Scientist: The target is DNA polymerase-3 subunit chi from Burkholderiales.

Target sequence: MTAVAFHFNVPDRRAYTCRLLRKAYRAGARVVVTGESAQLAELDRLLWTFEALEFIPHWRGPSVNELPARLQSTPVLLTTGHSARFGHEVLVNLGRDVPQAYGQYARVIEVVGRDDFDRDGARGRWRQYSAEGCPIERHEVGG

Starting minibinder: MSIEEKSKRFLELADSKKVEDLSTEELEEIQDLAHELGLYYGKANLEGELDDEQKEFLKKIVRTNFFVKEELDKRQ

Here is the predicted structure of the unmutated complex.
């Protein structure tokens, strides 16, 4: 059963996601981040940073099926076409919809901004996860 | 190619010309090398296994690829 964690009241979703990925990487977790193509492109840019010793090895592409064989051990994947086919156990969702086939992951992490648009979308996704029987945790950020 | 050979090729390309003067094919090769070298050196850095020279090389990999990605984005 996939466990879902909602991180609410996030002031800067991209910066928060970078910190989340760094913590996950240091803990040895393997993570897929999914969402809109433009969101993932900006996250990708932030992960290739001038603070190079904070670097998290990652790959971005339209689908996990496009991941080159030589990069299969990459701990963080940024992709609209998400899949756990290479054993990534955590899915971070930056998109507005519940990810298709999220049940292939042990955990889903929802990152929710402060504005009403983000919060309204998250309430809808919460209801869907709840209706599908997922255990759900809540984490208030910034407080 | 070995990590040593990939490192040498990366430096050869990165030091040959300014980013804006490299061909798209050369920029894409740098990206591929940066991903592989970043995976290797990033893991070693996490484990505390890099000396100062290797840390400087990791910085060069990451910073070079940052500018390569910006240049490729401009060309699209």
């Amino acid at each position: 059963m996939t466990a879902v964690a909602f991180h609410f009241n996030v002031p800067d979703r991209r910066a928060y996601t970078c910190r989340l990925l760094r913590k996950a990487y240091r803990a040895g977790a393997r993570v897929v981040v999914t969402g809109e193509s433009a969101q993932l492109a900006e996250l990708d840019r932030l992960l290739w940073t001038f603070e190079a010793l904070e670097f998290i090895p990652h790959w971005r592409g339209p689908s996990v099926n496009e991941l080159p064989a030589r990069l299969q051990s990459t701990p963080v994947l940024l992709t609209t076409g998400h899949s756990a086919r290479f054993g990534h156990e955590v899915l971070v969702n930056l998109g507005r919809d519940v990810p298709q086939a999220y049940g292939q992951y042990a955990r889903v992490i929802e990152v929710v901004g402060r504005d009403d648009f983000d919060r309204d979308g998250a309430r809808g996704r919460w209801r869907q996860y709840s209706a599908e029987g997922c255990p759900i945790e809540r984490h208030e950020v910034g407080g | 190619m070995s990590i040593e050979e990939k490192s040498k090729r990366f430096l050869e390309l990165a030091d040959s010309k300014k980013v804006e003067d490299l061909s798209t094919e050369e920029l894409e090769e740098i990206q591929d090398l940066a991903h592989e070298l970043g995976l290797y050196y990033g893991k070693a850095n996490l484990e505390g296994e890099l000396d100062d020279e290797q840390k400087e090389f990791l910085k060069k990999i990451v910073r070079t690829n940052f500018f390569v990605k910006e240049e490729l984005d401009k060309r699209q």

Colleague: All the structures and outcomes here are computed predictions, and none has been confirmed by experiment.

Scientist: What happens when the binder takes L to R at position 39, in helix 2, together with K to V at position 69, in helix 3?

Colleague: Predicted affinity falls sharply, so the starting design remains the reference. There, L39 rests against target P57 and S73, while K69 forms a salt bridge with target D44 and touches W48. The variant has no reliable pose. Placing a charge at 39 may be costly, but the two effects can't be separated.

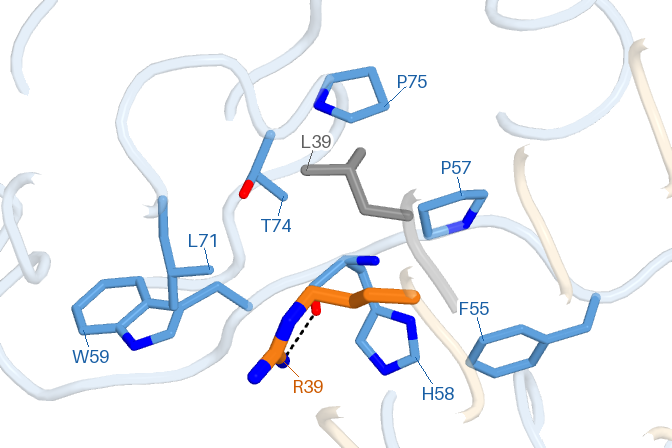
L to R at position 39, with the old side chain gray, the new one orange, and target residues including P57, L71 and T74 blue. Here and below, any dashes link polar atoms that lie close in one sampled model; the text goes by what most predictions agree on, which may be fewer bonds.

Scientist: What about N to I at position 65, in helix 3?

Colleague: That ranks worse. Both side chains lie against target W48, so the contacts don't explain the drop. A more hydrophobic neighbour for that ring is no automatic gain.

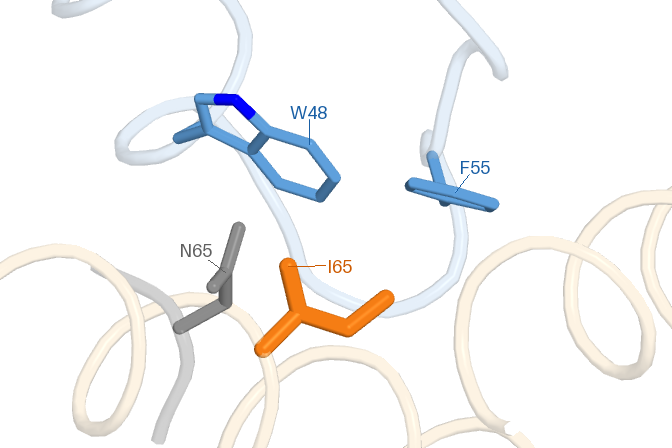
N to I at position 65, with target W48 and F55.

Scientist: And V to W at position 62, on the same helix?

Colleague: Predicted affinity falls. V62 nestles among target W48, A52 and F55, whereas tryptophan keeps only F55. Binder L39 gains target L71, but binder K55 loses L53, K59 loses A52, and K69 loses its salt bridge to D44. The large ring probably pushes helix 3 out of place.

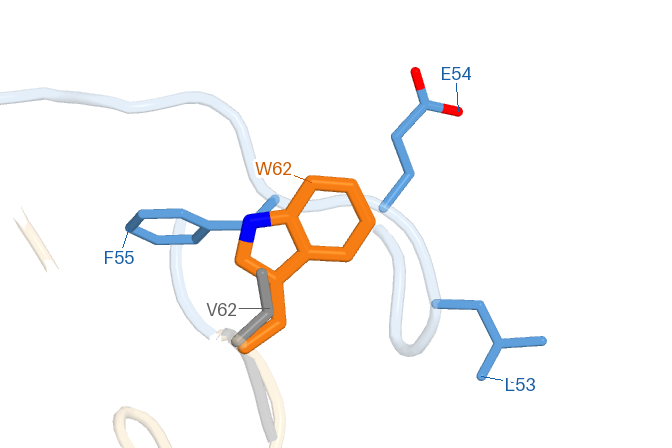
V to W at position 62 near target L53, E54 and F55, with the old binder laid onto the new pose.

Scientist: How does K to M at position 59, also in helix 3, fare?

Colleague: It ranks worse than the reference. Methionine touches target A52 and L53 just as lysine does. The lost positive charge may matter, though no specific charged partner appears.

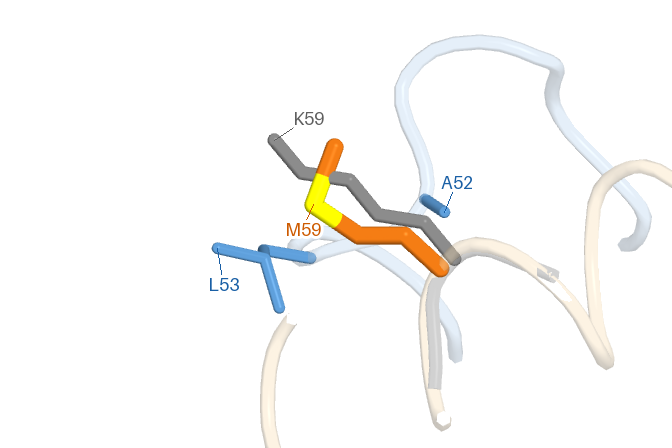
K to M at position 59, with target A52 and L53.

Scientist: Further along that helix, what does F to I at position 66 do?

Colleague: Predicted affinity is about level, and the reference keeps F66. Isoleucine preserves the contact with target W48 and adds T49, suggesting that this position can do without an aromatic ring.

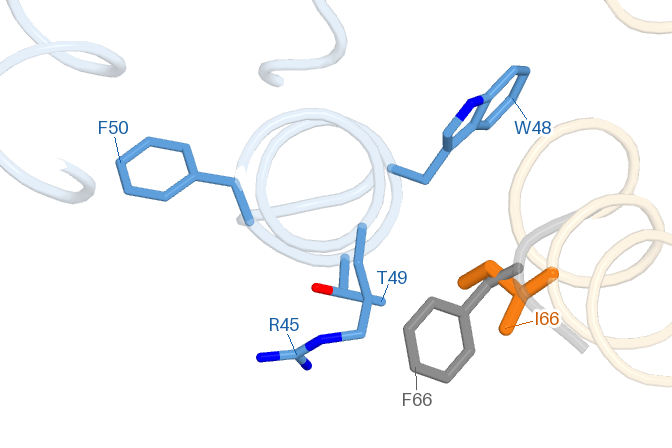
F to I at position 66, with target R45, W48, T49 and F50.

Scientist: What about K to Y at position 59?

Colleague: The variant ranks far worse. Lysine lies along target A52 and L53, but with tyrosine the binder can't be placed with confidence. As with methionine, the charge is gone, and a rigid ring may also fit poorly.

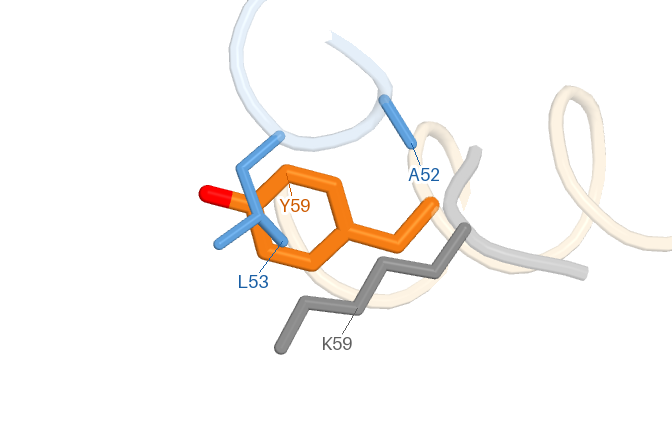
K to Y at position 59, beside target A52 and L53.

Scientist: Suppose helix 3 gets R to H at position 63 and F to K at position 67.

Colleague: Predicted affinity rises, and this variant becomes the reference. Neither old residue holds a steady contact with the target. H63 now meets target A52, while K67 still has no lasting partner. The added packing could help, as could replacing an unengaged hydrophobic ring with a charged side chain, but neither change is seen alone.

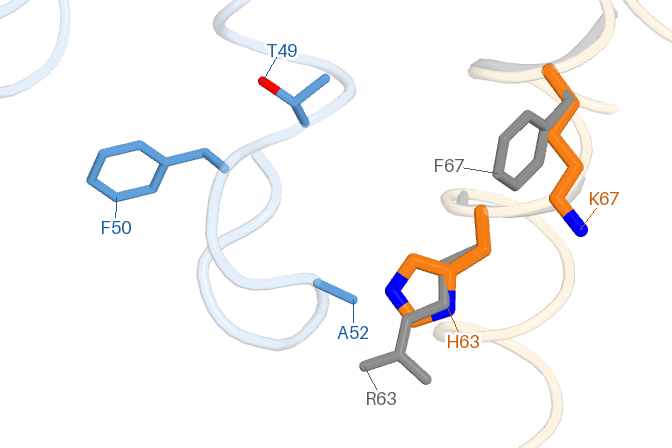
R to H at position 63 and F to K at position 67, with target T49, F50 and A52.

Scientist: From there, what does L to Q at position 58, in helix 3, give?

Colleague: A large fall in predicted affinity. L58 only grazes target A52, L53 and F55, yet glutamine leaves no dependable pose. Perhaps the leucine supports the binder's own helix packing, or a polar amide suits this nonpolar patch badly.

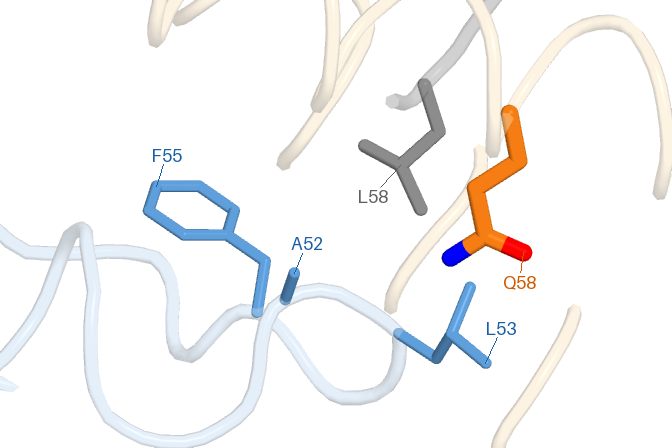
L to Q at position 58, with target A52, L53 and F55.

Scientist: In helix 2, how about L to F at position 39 with L to I at position 46?

Colleague: Together they rank far worse. In the reference, L39 contacts target P57 and L71, and L46 contacts target Y25 and R26. The variant's placement is uncertain. Both changes stay hydrophobic, so shape is the likely problem, whether from the larger ring, the branch near the backbone, or both.

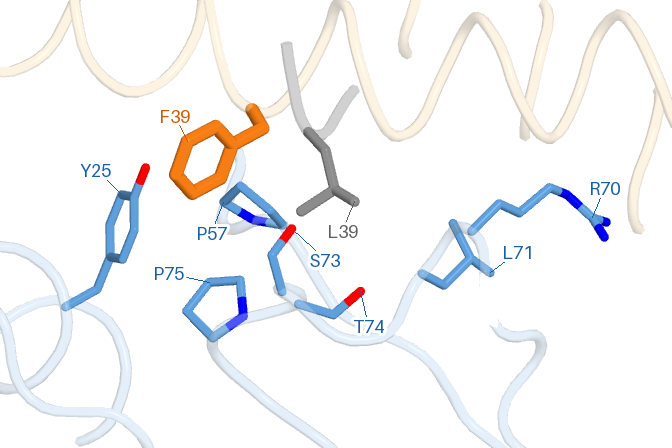
L to F at position 39, with target residues including P57, L71 and T74.

Scientist: And H to F at position 35, also in helix 2?

Colleague: Predicted affinity falls steeply. H35 sits against target W48 and L71, and no convincing pose emerges with phenylalanine. Histidine's smaller size or its polar nitrogens may be what suits this spot.

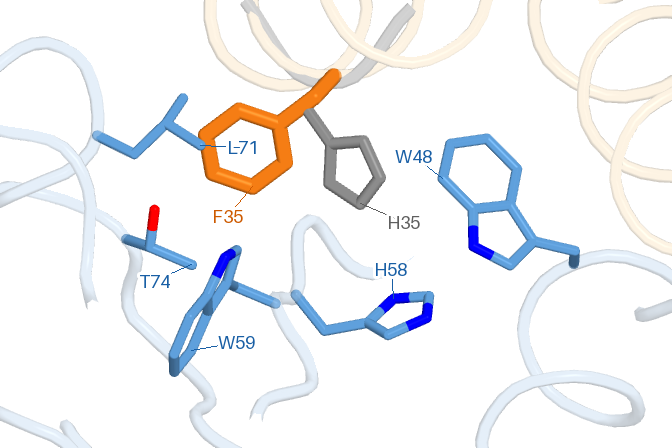
H to F at position 35 near target W48, H58, W59 and L71, with the variant laid onto the earlier design's pose.

Scientist: What comes of K to E at position 59?

Colleague: It ranks far worse, although glutamate still touches target A52 and L53. Neutral methionine hurts and reversing the charge hurts more, which fits a preference for positive charge. The contacts alone don't show why.

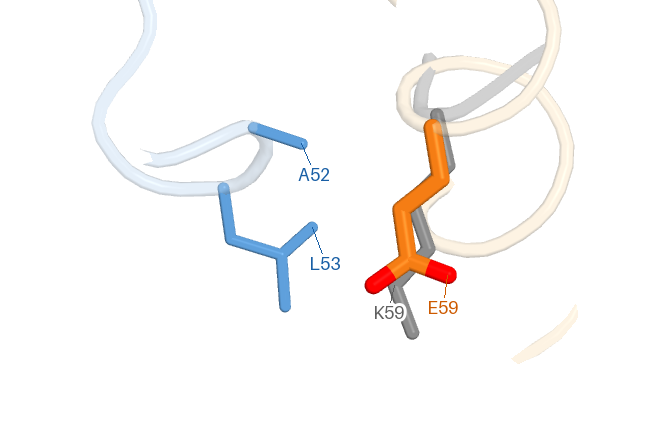
K to E at position 59, with target A52 and L53.

Scientist: How does L to K at position 39 compare with the reference?

Colleague: Far worse in rank. Leucine's packing against target P57 and L71 gives way to a complex with no trustworthy pose. Those nonpolar partners would probably offer little compensation for taking a charged amine out of water.

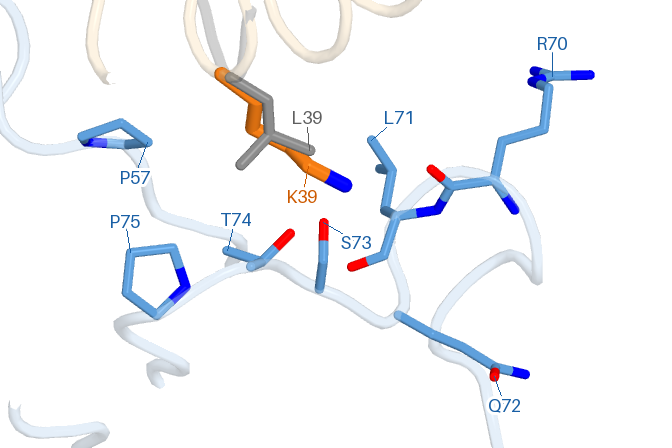
L to K at position 39 near target P57, R70 and L71, with the variant laid onto the earlier design's pose.

Scientist: What about L to Y at position 46?

Colleague: Predicted affinity falls a long way. Leucine leans on target Y25 and R26, while the tyrosine variant has no reliable placement. Its longer, flat side chain may not fit that space.

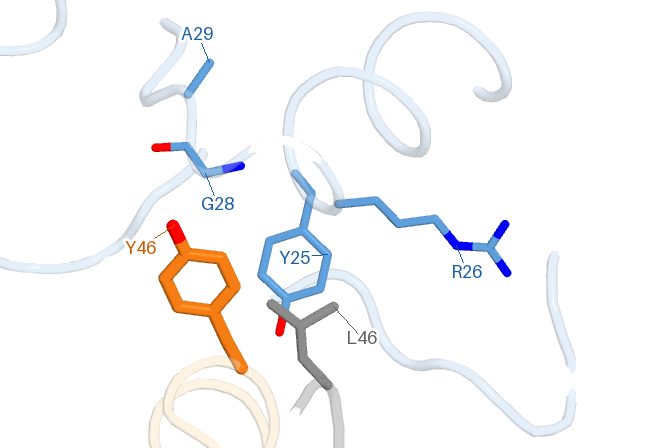
L to Y at position 46, with target Y25, R26, G28 and A29.

Scientist: A turn back along helix 2, what does K to E at position 43 do?

Colleague: That variant ranks far worse. Either residue only brushes target Y25, so direct contacts don't account for it. A longer-range effect of the reversed charge is possible.

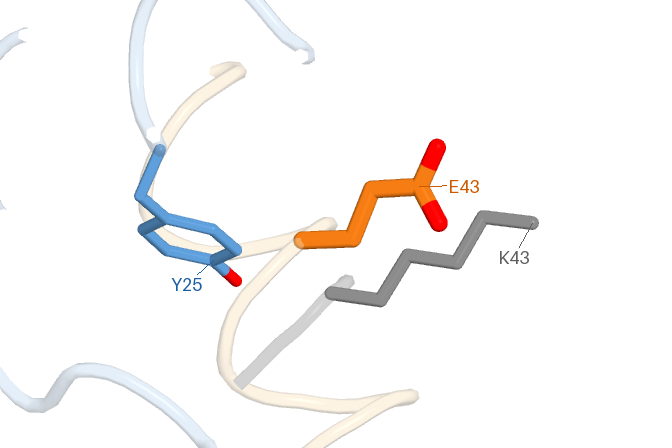
K to E at position 43, beside target Y25.

Scientist: And next door, G to A at position 42?

Colleague: Predicted affinity rises sharply, making this the new reference. G42 makes a backbone hydrogen bond to target Y25, whereas A42 instead presses against target P57. The methyl group plausibly fills a small gap by the proline ring, and alanine also favors a helix more than glycine does.

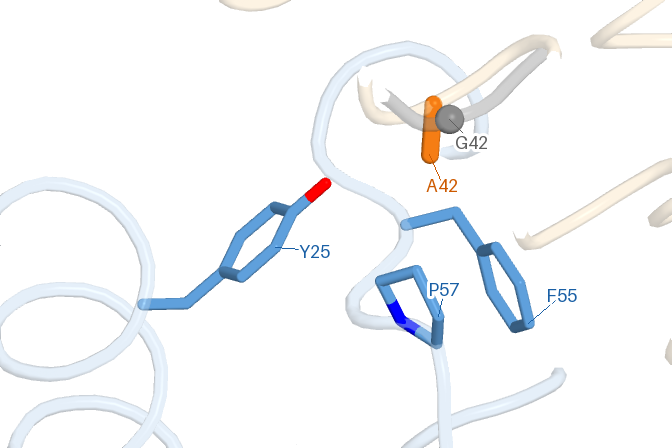
G to A at position 42, with target Y25, F55 and P57.

Scientist: In helix 3, how does K to M at position 69 fare?

Colleague: It ranks better and is carried into the reference. K69 has a salt bridge to target D44 and touches W48, but it also sits near the target's positively charged R60. Methionine lies against target D44, R45 and W48. Broader packing and relief from repulsion seem to outweigh the lost salt bridge.

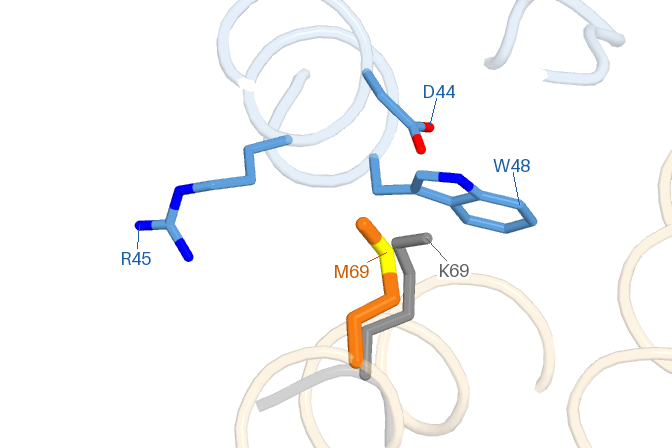
K to M at position 69, with target D44, R45 and W48.

Scientist: What about G to T at position 38, in helix 2?

Colleague: The rank is essentially unchanged, so G38 stays. Glycine makes only glancing contact with target F55 and P57. Threonine settles against target W48 and F55, but binder L58 loses its contact with target L53, and the gain and loss may cancel.

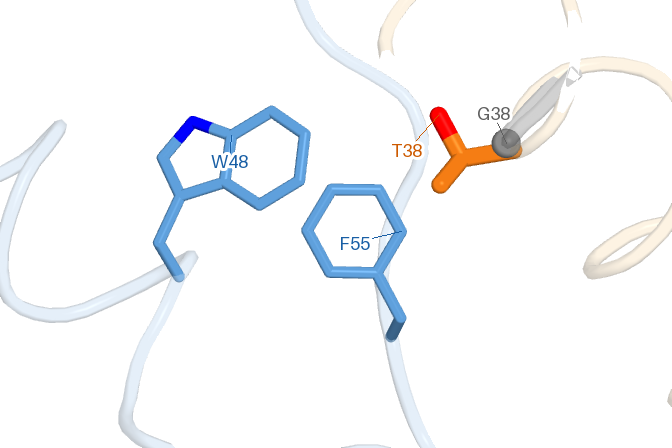
G to T at position 38, with target W48 and F55.

Scientist: And H to F at position 35 combined with L to Y at position 39?

Colleague: Predicted affinity falls heavily. F35 keeps target L71 but trades W48 for H58 and W59. Y39 keeps target P57, swaps T74 for P75, and hydrogen bonds to S73. Binder E36 also stops packing against target R70. The larger rings may shift helix 2 unfavorably. F35 alone already ranks far worse in an earlier background, so tyrosine's share is unknown.

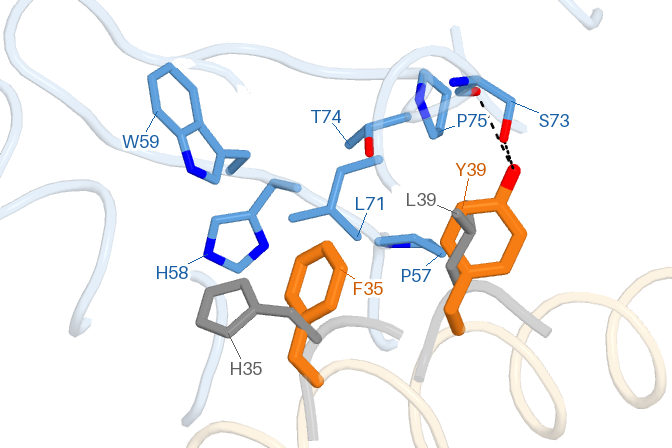
L to Y at position 39 and H to F at position 35, with target residues including P57, H58, W59, S73 and P75.

Scientist: Which design is best overall?

Colleague: The one carrying G to A at position 42, R to H at position 63, F to K at position 67 and K to M at position 69. It ranks far better than the start, and its interface is predicted with confidence.

Final sequence: MSIEEKSKRFLELADSKKVEDLSTEELEEIQDLAHELGLYYAKANLEGELDDEQKEFLKKIVHTNFKVMEELDKRQ

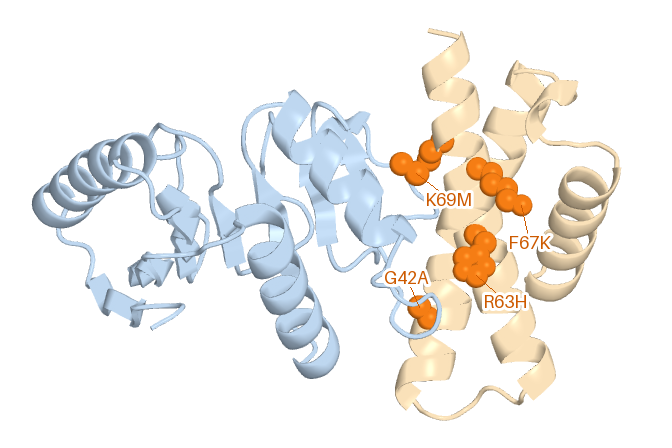
The whole final complex, with the target pale blue, the binder pale orange, and side chains that differ from the start as orange spheres.

Scientist: So what does this target want from a binder?

Colleague: The predictions favor two helices fitted closely to a largely nonpolar surface. On helix 2, that means histidine at 35 against target W48 and L71, leucine at 39 and a small alanine at 42 against target P57, and leucine at 46 against target Y25 and R26. Binder D32 and E36 add salt bridges to target R70, though no variant changes them.

On helix 3, they favor leucine at 58 by target L53, a compact valine at 62 among target W48, A52 and F55, and asparagine at 65 and neutral, flexible methionine at 69 by target W48. Position 66 accepts phenylalanine or isoleucine, and H63 with K67 is favored as a pair.

They also favor keeping lysine at 43 and 59, especially over glutamate, and avoiding a positive charge at 39, a polar amide at 58, and larger aromatic rings at 35, 46, 59, 62 and possibly 39.